A Nanobody Against a Brachionus Cystatin Domain-Containing Protein

An isoleucine projects from a strand of the cystatin domain-containing protein of Brachionus, and in the starting complex all three CDR loops of a nanobody (VHH) converged on it. None of the nanobodies described here was made or assayed; all structures and binding effects are predictions.

Target sequence: MMTCGGLGQAQPVNEDIHDLVKQVKSQLATHAPGHENQDLEPISFRSQIVNGVNYFIKCKSGDQHVHLKVHKPLPHTQEGPTLTGVQTGKSDQDEVAFF

Starting nanobody: QVQLQESGGGLVQAGGSLTLSCAVSGLISDIFLIGWFRQAPGKEREFVAAILRHAGSTYYTDSVKGRFTISRDNAKNTVFLQMNSLKPEDTAVYYCAAALAKRGIRPEDPNSYDYWGQGTQVTVSS

Predicted starting complex, target first:
């Protein structure tokens, strides 16, 4: 019996996710220009265990919603978290998913 | 290194509930994932649930989804397994395990885990 791909349950955000979003916020400039200047409000997230963790985070960004894909490398690497994808044009009704 | 101590096992009737605790000590900052496994007599050790240290992401085997909840108390370095709607087939020795950060971790794979507790018996009678 196997948990496919190390895919986590959808959960409400916490301090770790808020900190993660803060760390990658400036990287939105290249993925979704304009959103790097909005107050982002993380709402919910899911995770995927890879080498490190992929976090998929639903955020309110002004009057819109965006979903962020953030890769957090293994703790002993020298690299910080990286914004690897963004989905824009989301609504409050769209639930966070893997992408 | 890391030490794990399970508690909370016992005898319970079918339909009942138990809470297992896993007290974690030692080099806690190196832990990536904490999991619960169980082993019934004559069977292989089976994945039950796991919780990721960062952000507290949770993972469950299908047979326990909706009945079992893994959680943690950050202040006490303790991981819990709340087991509701218990069935006789849940009877097993339950083990807490910890995985240090490394490549190729799979929550359901016992070989991913570096440290193991001694286990606590859960017996569900009909």
């Amino acid at each position: 019996m196997m948990t496919c791909g190390g895919l986590g349950q959808a959960q409400p955000v916490n301090e770790d996710i808020h900190d993660l979003v803060k760390q990658v916020k400036s990287q939105l400039a290249t993925h979704a220009p304009g959103h790097e200047n909005q107050d982002l409000e993380p709402i919910s997230f899911r995770s995927q265990i890879v080498n490190g963790v992929n976090y998929f985070i639903k955020c309110k960004s002004g009057d819109q919603h965006v979903h962020l894909k953030v890769h957090k490398p293994l703790p002993h690497t020298q690299e910080g978290p990286t914004l690897t994808g963004v989905q824009t044009g989301k609504s409050d009704q769209d639930e966070v998913a893997f992408f | 290194q890391v030490q794990l101590q399970e508690s909370g096992g016992g005898l319970v009737q079918a339909g009942g509930s138990l809470t297992l605790s896993c007290a974690v000590s030692g080099l806690i900052s190196d832990i990536f994932l904490i999991g619960w496994f169980r082993q019934a007599p004559g069977k292989e050790r089976e994945f039950v649930a796991a919780i990721l240290r960062h952000a507290g992401s949770t993972y469950y085997t299908d047979s326990v989804k909706g009945r079992f909840t893994i959680s943690r108390d950050n202040a006490k370095n303790t991981v819990f397994l709340q087991m509701n709607s218990l069935k006789p087939e849940d009877t097993a020795v339950y083990y807490c395990a910890a995985a240090l950060a490394k490549r190729g971790i799979r929550p359901e794979d016992p070989n991913s885990y570096d440290y193991w507790g001694q286990g606590t018996q859960v017996t569900v009678s009909s």

Numbering is sequential along each chain, without an antibody scheme. The isoleucine, target I49, was surrounded by binder F32 from CDR1, L52 and Y59 from CDR2, and P107 from CDR3. CDR2 also ran along the target's glycine-rich N-terminal segment and reached its helix at D16, while CDR3 met target N51 and P75. Each mutant was built from and compared with the working design, the best sequence up to that point.

(1) Following R53N, the complex was predicted to be less stable, and the substitution was dropped. The CDR2 arginine had only grazed target D16, and asparagine made no lasting contact. Such slight contact explains little, although a longer-range attraction to the aspartate may have been lost.

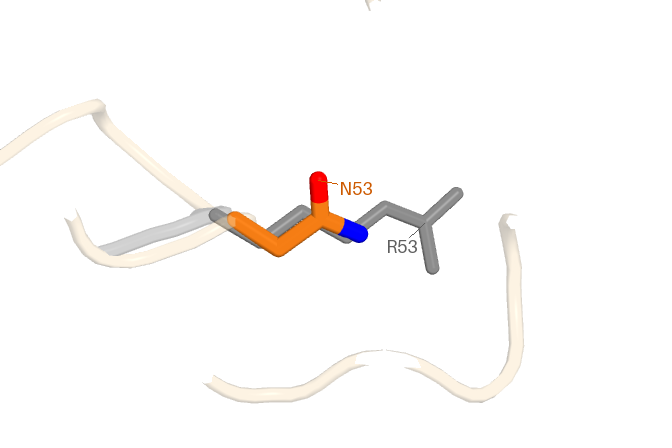
R53N, with no target residue near enough to draw; close-ups show the old side chain in gray, the new in orange and target residues in blue. Here and below, any dashes link polar atoms that lie close in one sampled model; the text follows the consensus of the predictions, so the two can differ.

(2) The Y59F mutant showed better predicted binding and became the working design. Phenylalanine still lay against target G6, L7, G8 and I49 but gave up the hydrogen bond to S47. Binder I105 gained contact with target I49, and binder R72 lost its salt bridge to target D16. In this largely nonpolar patch, the hydroxyl may have cost more to bury than its hydrogen bond repaid.

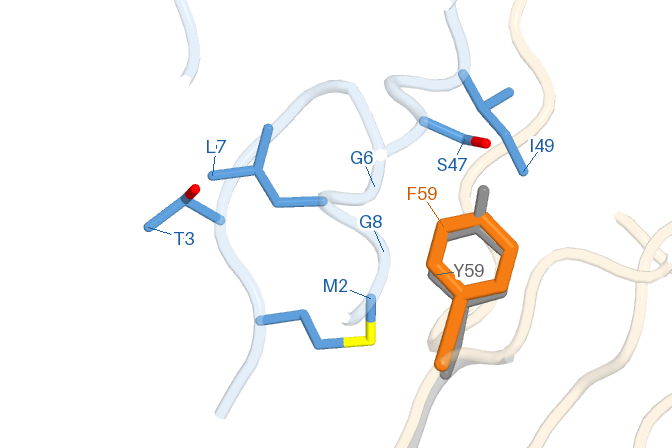
Y59F beside target G6, L7, G8, S47 and I49.

(3) In a word, the prediction for H54I was worse, and by a wide margin. This CDR2 histidine had rested against target D16, L20, Y55 and K72, with backbone and side-chain hydrogen bonds to Y55. Isoleucine kept only the D16 contact. A branched aliphatic group apparently could not replace the flat, polar ring, so histidine stayed.

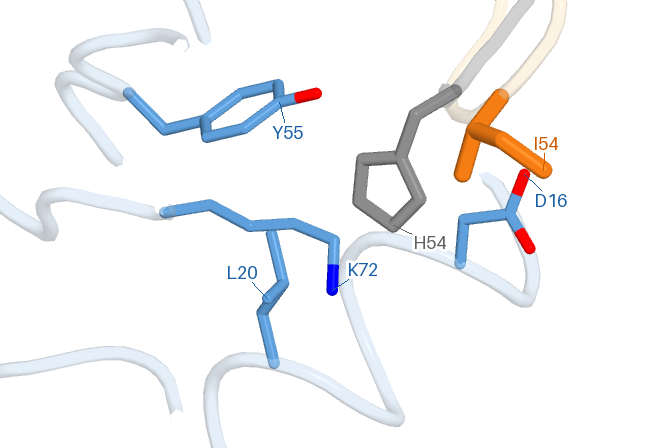
H54I with target D16, L20, Y55 and K72.

(4) With F59L, the modelled complex became less stable. Leucine reached target G6, L7 and I49 but missed G8, and binder L33 and I105 both lost contact with target I49. Phenylalanine was retained; its ring probably covers the exposed backbone of the glycines more fully.

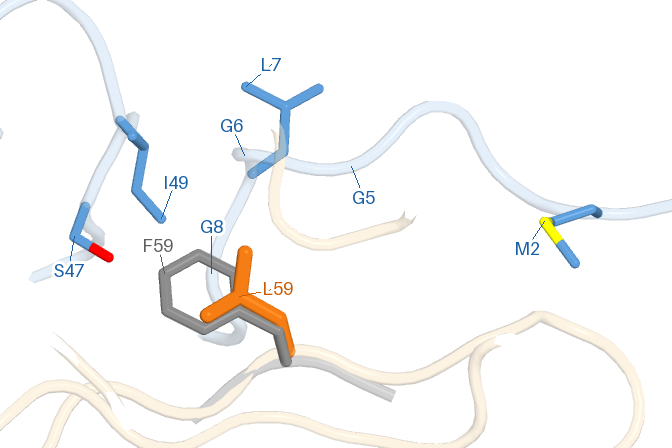
F59L against target G6, L7, G8 and I49.

(5) The A55D mutant showed far poorer predicted binding and was discarded. Alanine in CDR2 had nestled among target I17, F45 and Y55. Aspartate hydrogen-bonded to that tyrosine but lost I17 and F45, and the neighboring binder H54 lost part of its hold. A larger, charged group likely fitted badly in a hydrophobic recess beside the target's acidic D16.

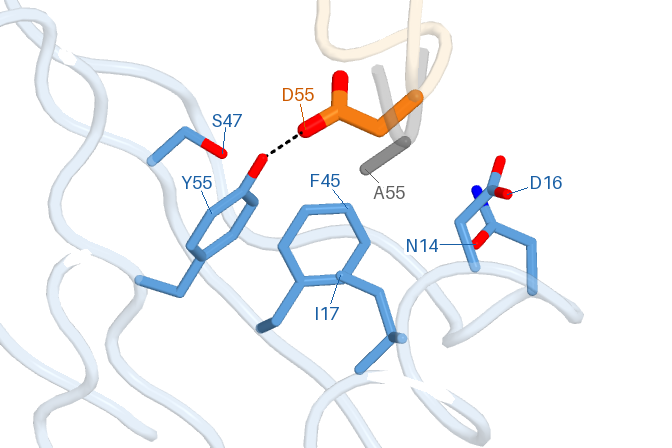
A55D among target N14, D16, I17, F45 and Y55.

(6) The computed verdict on L33R was much worse, and leucine stayed. This CDR1 residue had leaned on target I49 in the working design, whereas the mutant could not be placed reliably on the target. A long, charged side chain may be hard to accommodate beside the isoleucine.

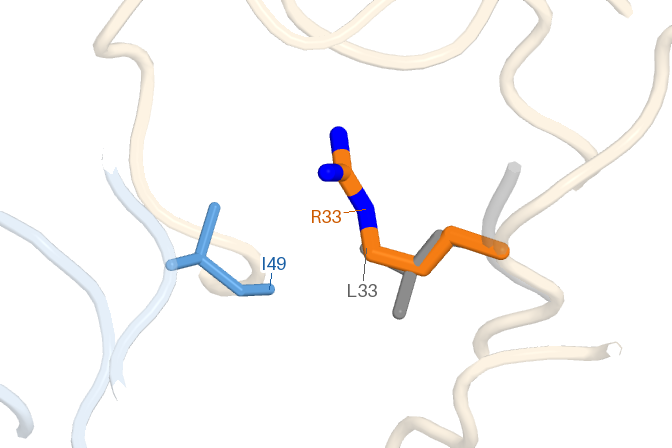
L33R laid onto the earlier design's pose, with target I49.

(7) Following T58H, the predicted complex was much less stable, so threonine was kept. Histidine added packing and a hydrogen bond with target Q11, but the main-chain pairing between this CDR2 position and target Q9 disappeared. New contacts elsewhere with target T3 and C4 suggest that the N-terminal segment had shifted, perhaps unfavorably.

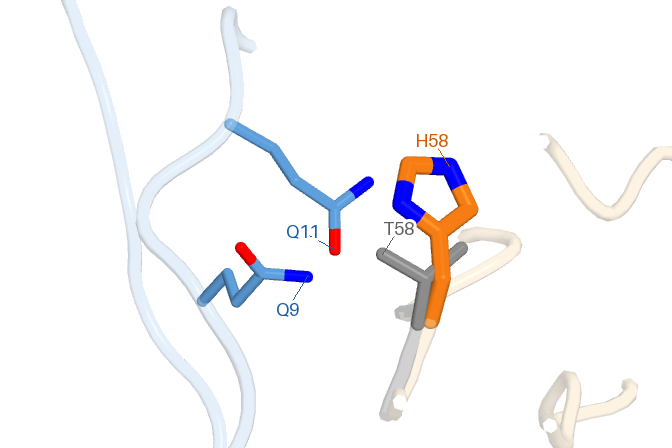
T58H next to target Q9 and Q11.

(8) The F32D mutant showed much weaker computed binding and was set aside. Phenylalanine had covered target I49 and V53, and with aspartate no dependable binding arrangement emerged. A carboxylate would presumably shed water against this hydrophobic surface without finding a polar partner in return.

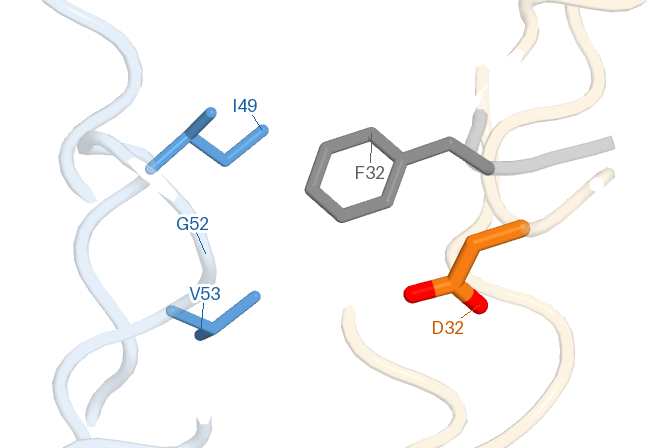
F32D with target I49, G52 and V53.

(9) Put briefly, G56E was predicted to be far worse. Glutamate kept the glycine's backbone hydrogen bond to target Q11, added another to D16 and touched N14. However, binder H54 lost its packing against target D16 and L20 and its backbone hydrogen bond to Y55. The added side chain seems to have displaced CDR2, and glycine was retained.

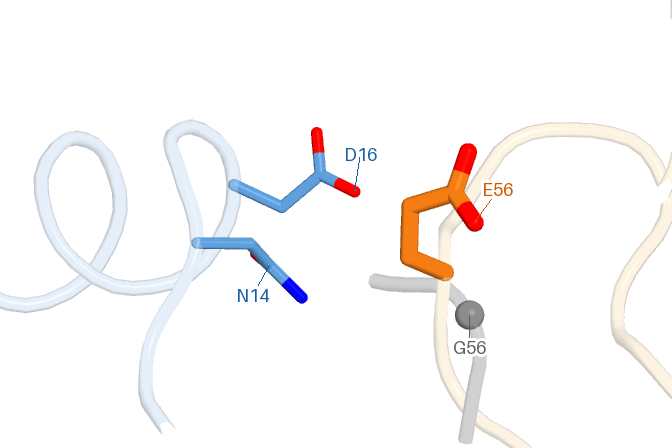
G56E near target N14 and D16.

(10) After R103A, the modelled complex was less stable, and arginine stayed. The long CDR3 side chain had lain against target N51, whereas alanine only skimmed N51 and L74. No salt bridge was involved, so the loss may reflect reach more than charge.

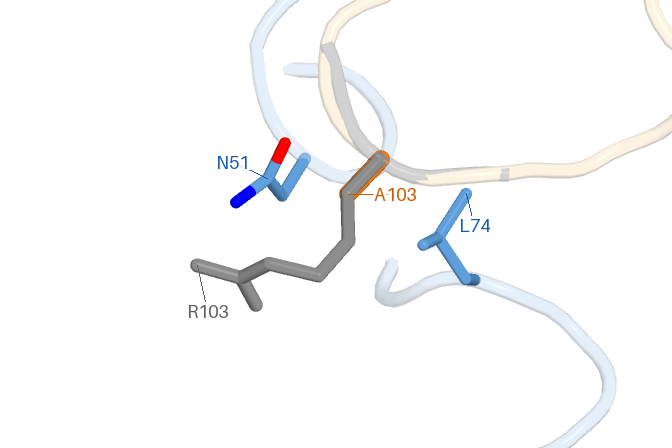
R103A beside target N51 and L74.

(11) The L33I mutant showed essentially unchanged predicted binding and was not adopted. Isoleucine made only glancing contact with target I49, and binder I105 also slipped off that residue. Taken with L33R, this suggests that hydrophobic character mattered more here than an exact fit.

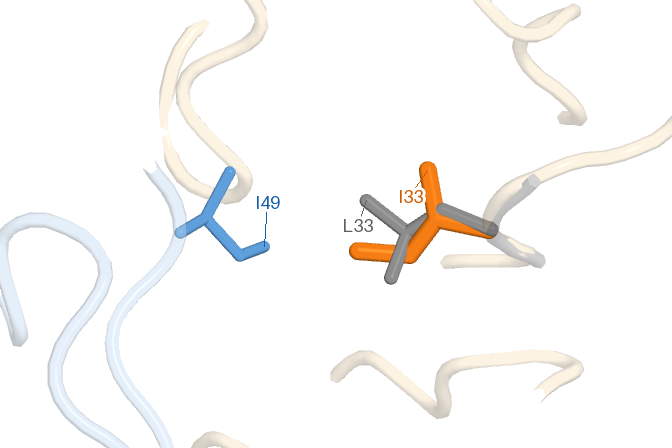
L33I next to target I49.

(12) In short, the prediction for G56R was much worse, and the mutant was rejected. Arginine formed a salt bridge with target E15 and reached N14 and D16, but binder H54 suffered the same losses described for G56E. Since opposite charges fared alike, bulk or the loss of glycine's backbone freedom was the likelier cause.

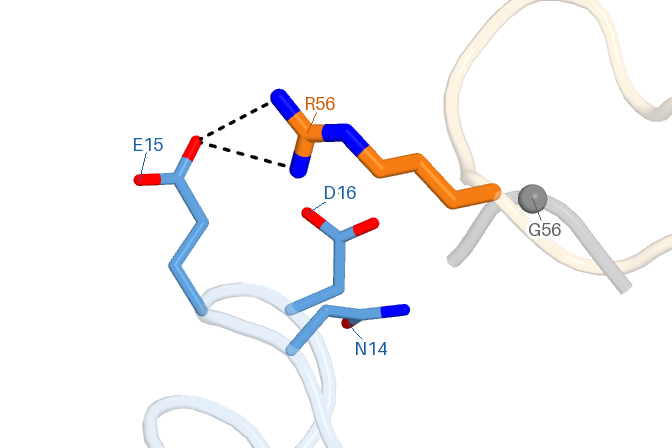
G56R with target N14, E15 and D16.

(13) Following G56S, the complex was computed to be less stable, though the drop was smaller than with glutamate or arginine. Serine added a hydrogen bond to target N14, but binder L52 lost target I49, and binder H54 again lost its packing on target D16 and L20. Even a small side chain appeared to disturb the loop, so glycine remained.

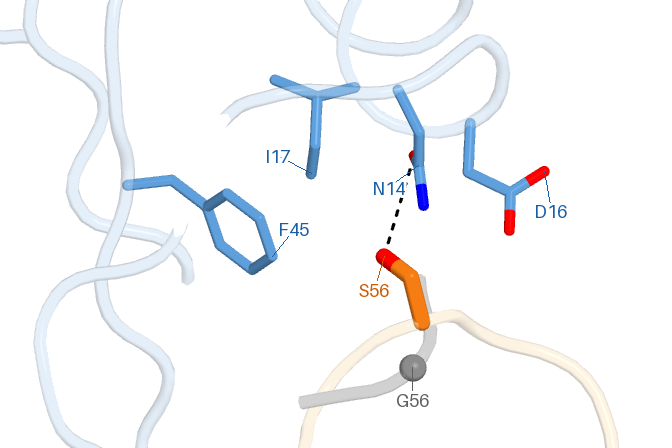
G56S among target N14, D16, I17 and F45.

(14) The F32W mutant showed better predicted binding, and the substitution joined Y59F in the working design. Tryptophan kept target I49 and V53 and extended to G52, L74 and P75. Binder F59 gained contact with target S47, while binder H54 and I105 lost target L20 and I49, respectively. The broader hydrophobic coverage of the indole probably outweighed those losses.

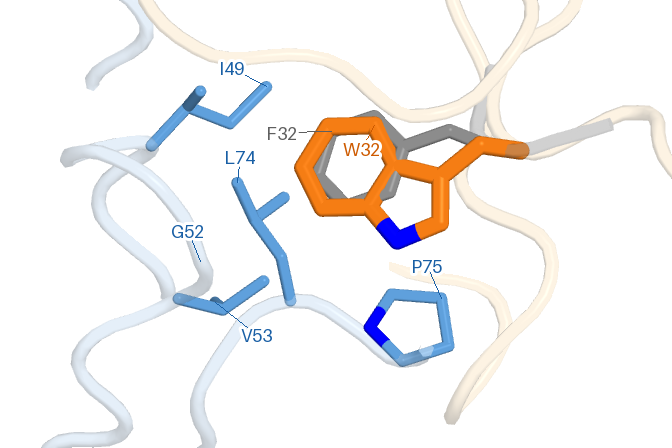
F32W against target I49, G52, V53, L74 and P75.

(15) In a word, the predicted effect of S57G was neutral, and serine was kept. Glycine gave up the hydrogen bond to target S47 and merely brushed Q11, F45 and S47. That bond from CDR2 apparently contributed little net stability.

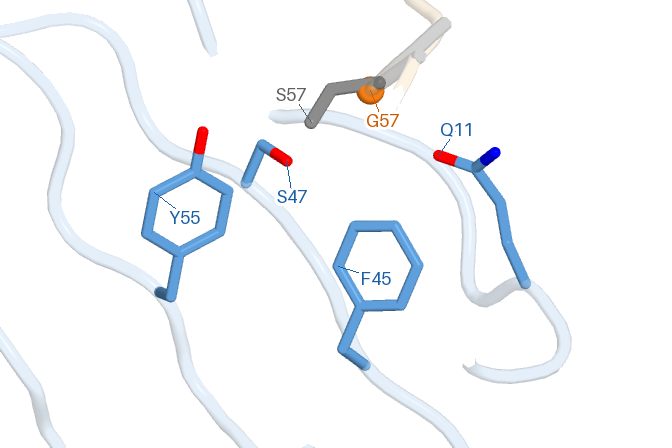
S57G with target Q11, F45, S47 and Y55.

(16) With R106G, the predicted complex was far less stable, and the substitution was not kept. The arginine had scarcely reached target C4, yet the mutant had no convincing placement on the target. The contacts do not explain this; arginine may have supported a CDR3 conformation that flexible glycine could not hold.

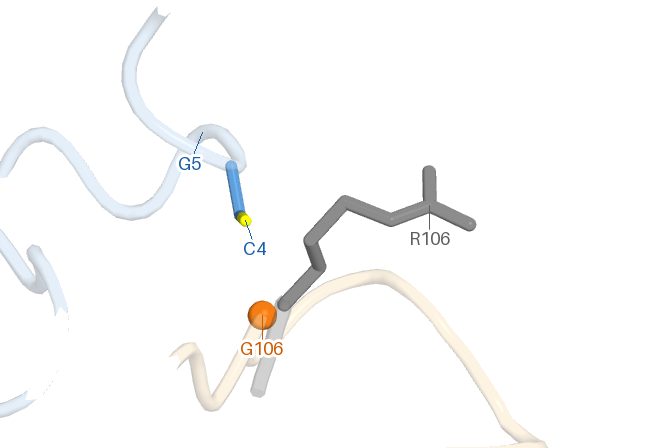
R106G laid onto the earlier design's pose, with target C4 and G5.

The best design overall was F32W+Y59F, which had a confidently modelled interface and was predicted to bind far better than the starting nanobody.

Final nanobody: QVQLQESGGGLVQAGGSLTLSCAVSGLISDIWLIGWFRQAPGKEREFVAAILRHAGSTFYTDSVKGRFTISRDNAKNTVFLQMNSLKPEDTAVYYCAAALAKRGIRPEDPNSYDYWGQGTQVTVSS

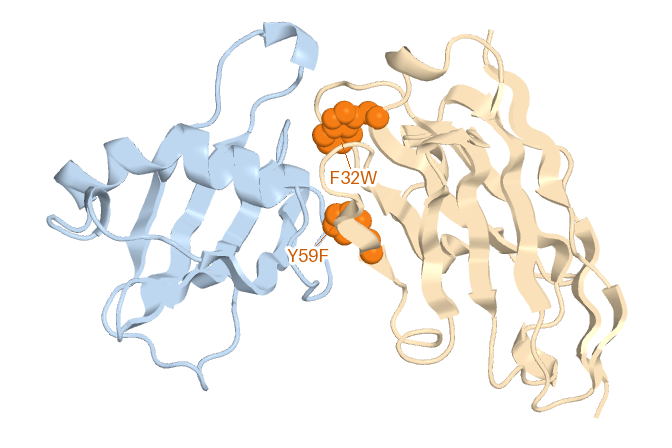
The final complex, with the target in pale blue, the binder in pale orange and the side chains of F32W+Y59F as orange spheres.

For this target, the predictions favor hydrophobic coverage of I49 and its surroundings. Of the residues tried, tryptophan served best at binder position 32, spanning target I49 to P75, and phenylalanine at binder position 59, lying over the glycine-rich segment. Binder position 33 accepted leucine or isoleucine. Binder L52 and P107 completed the cluster but were never varied.

Near the target's helix, the predictions favor a compact CDR2, with histidine at 54 to hydrogen-bond with target Y55, alanine at 55, glycine at 56 and threonine at 58, while 57 can be serine or glycine. They also favor keeping the binder's arginines at 53, 103 and 106, despite their modest contacts. They argue against putting charge on the hydrophobic patches from binder positions 32, 33 or 55, and against adding a side chain at 56, where new polar contacts came at the expense of the fit of binder H54.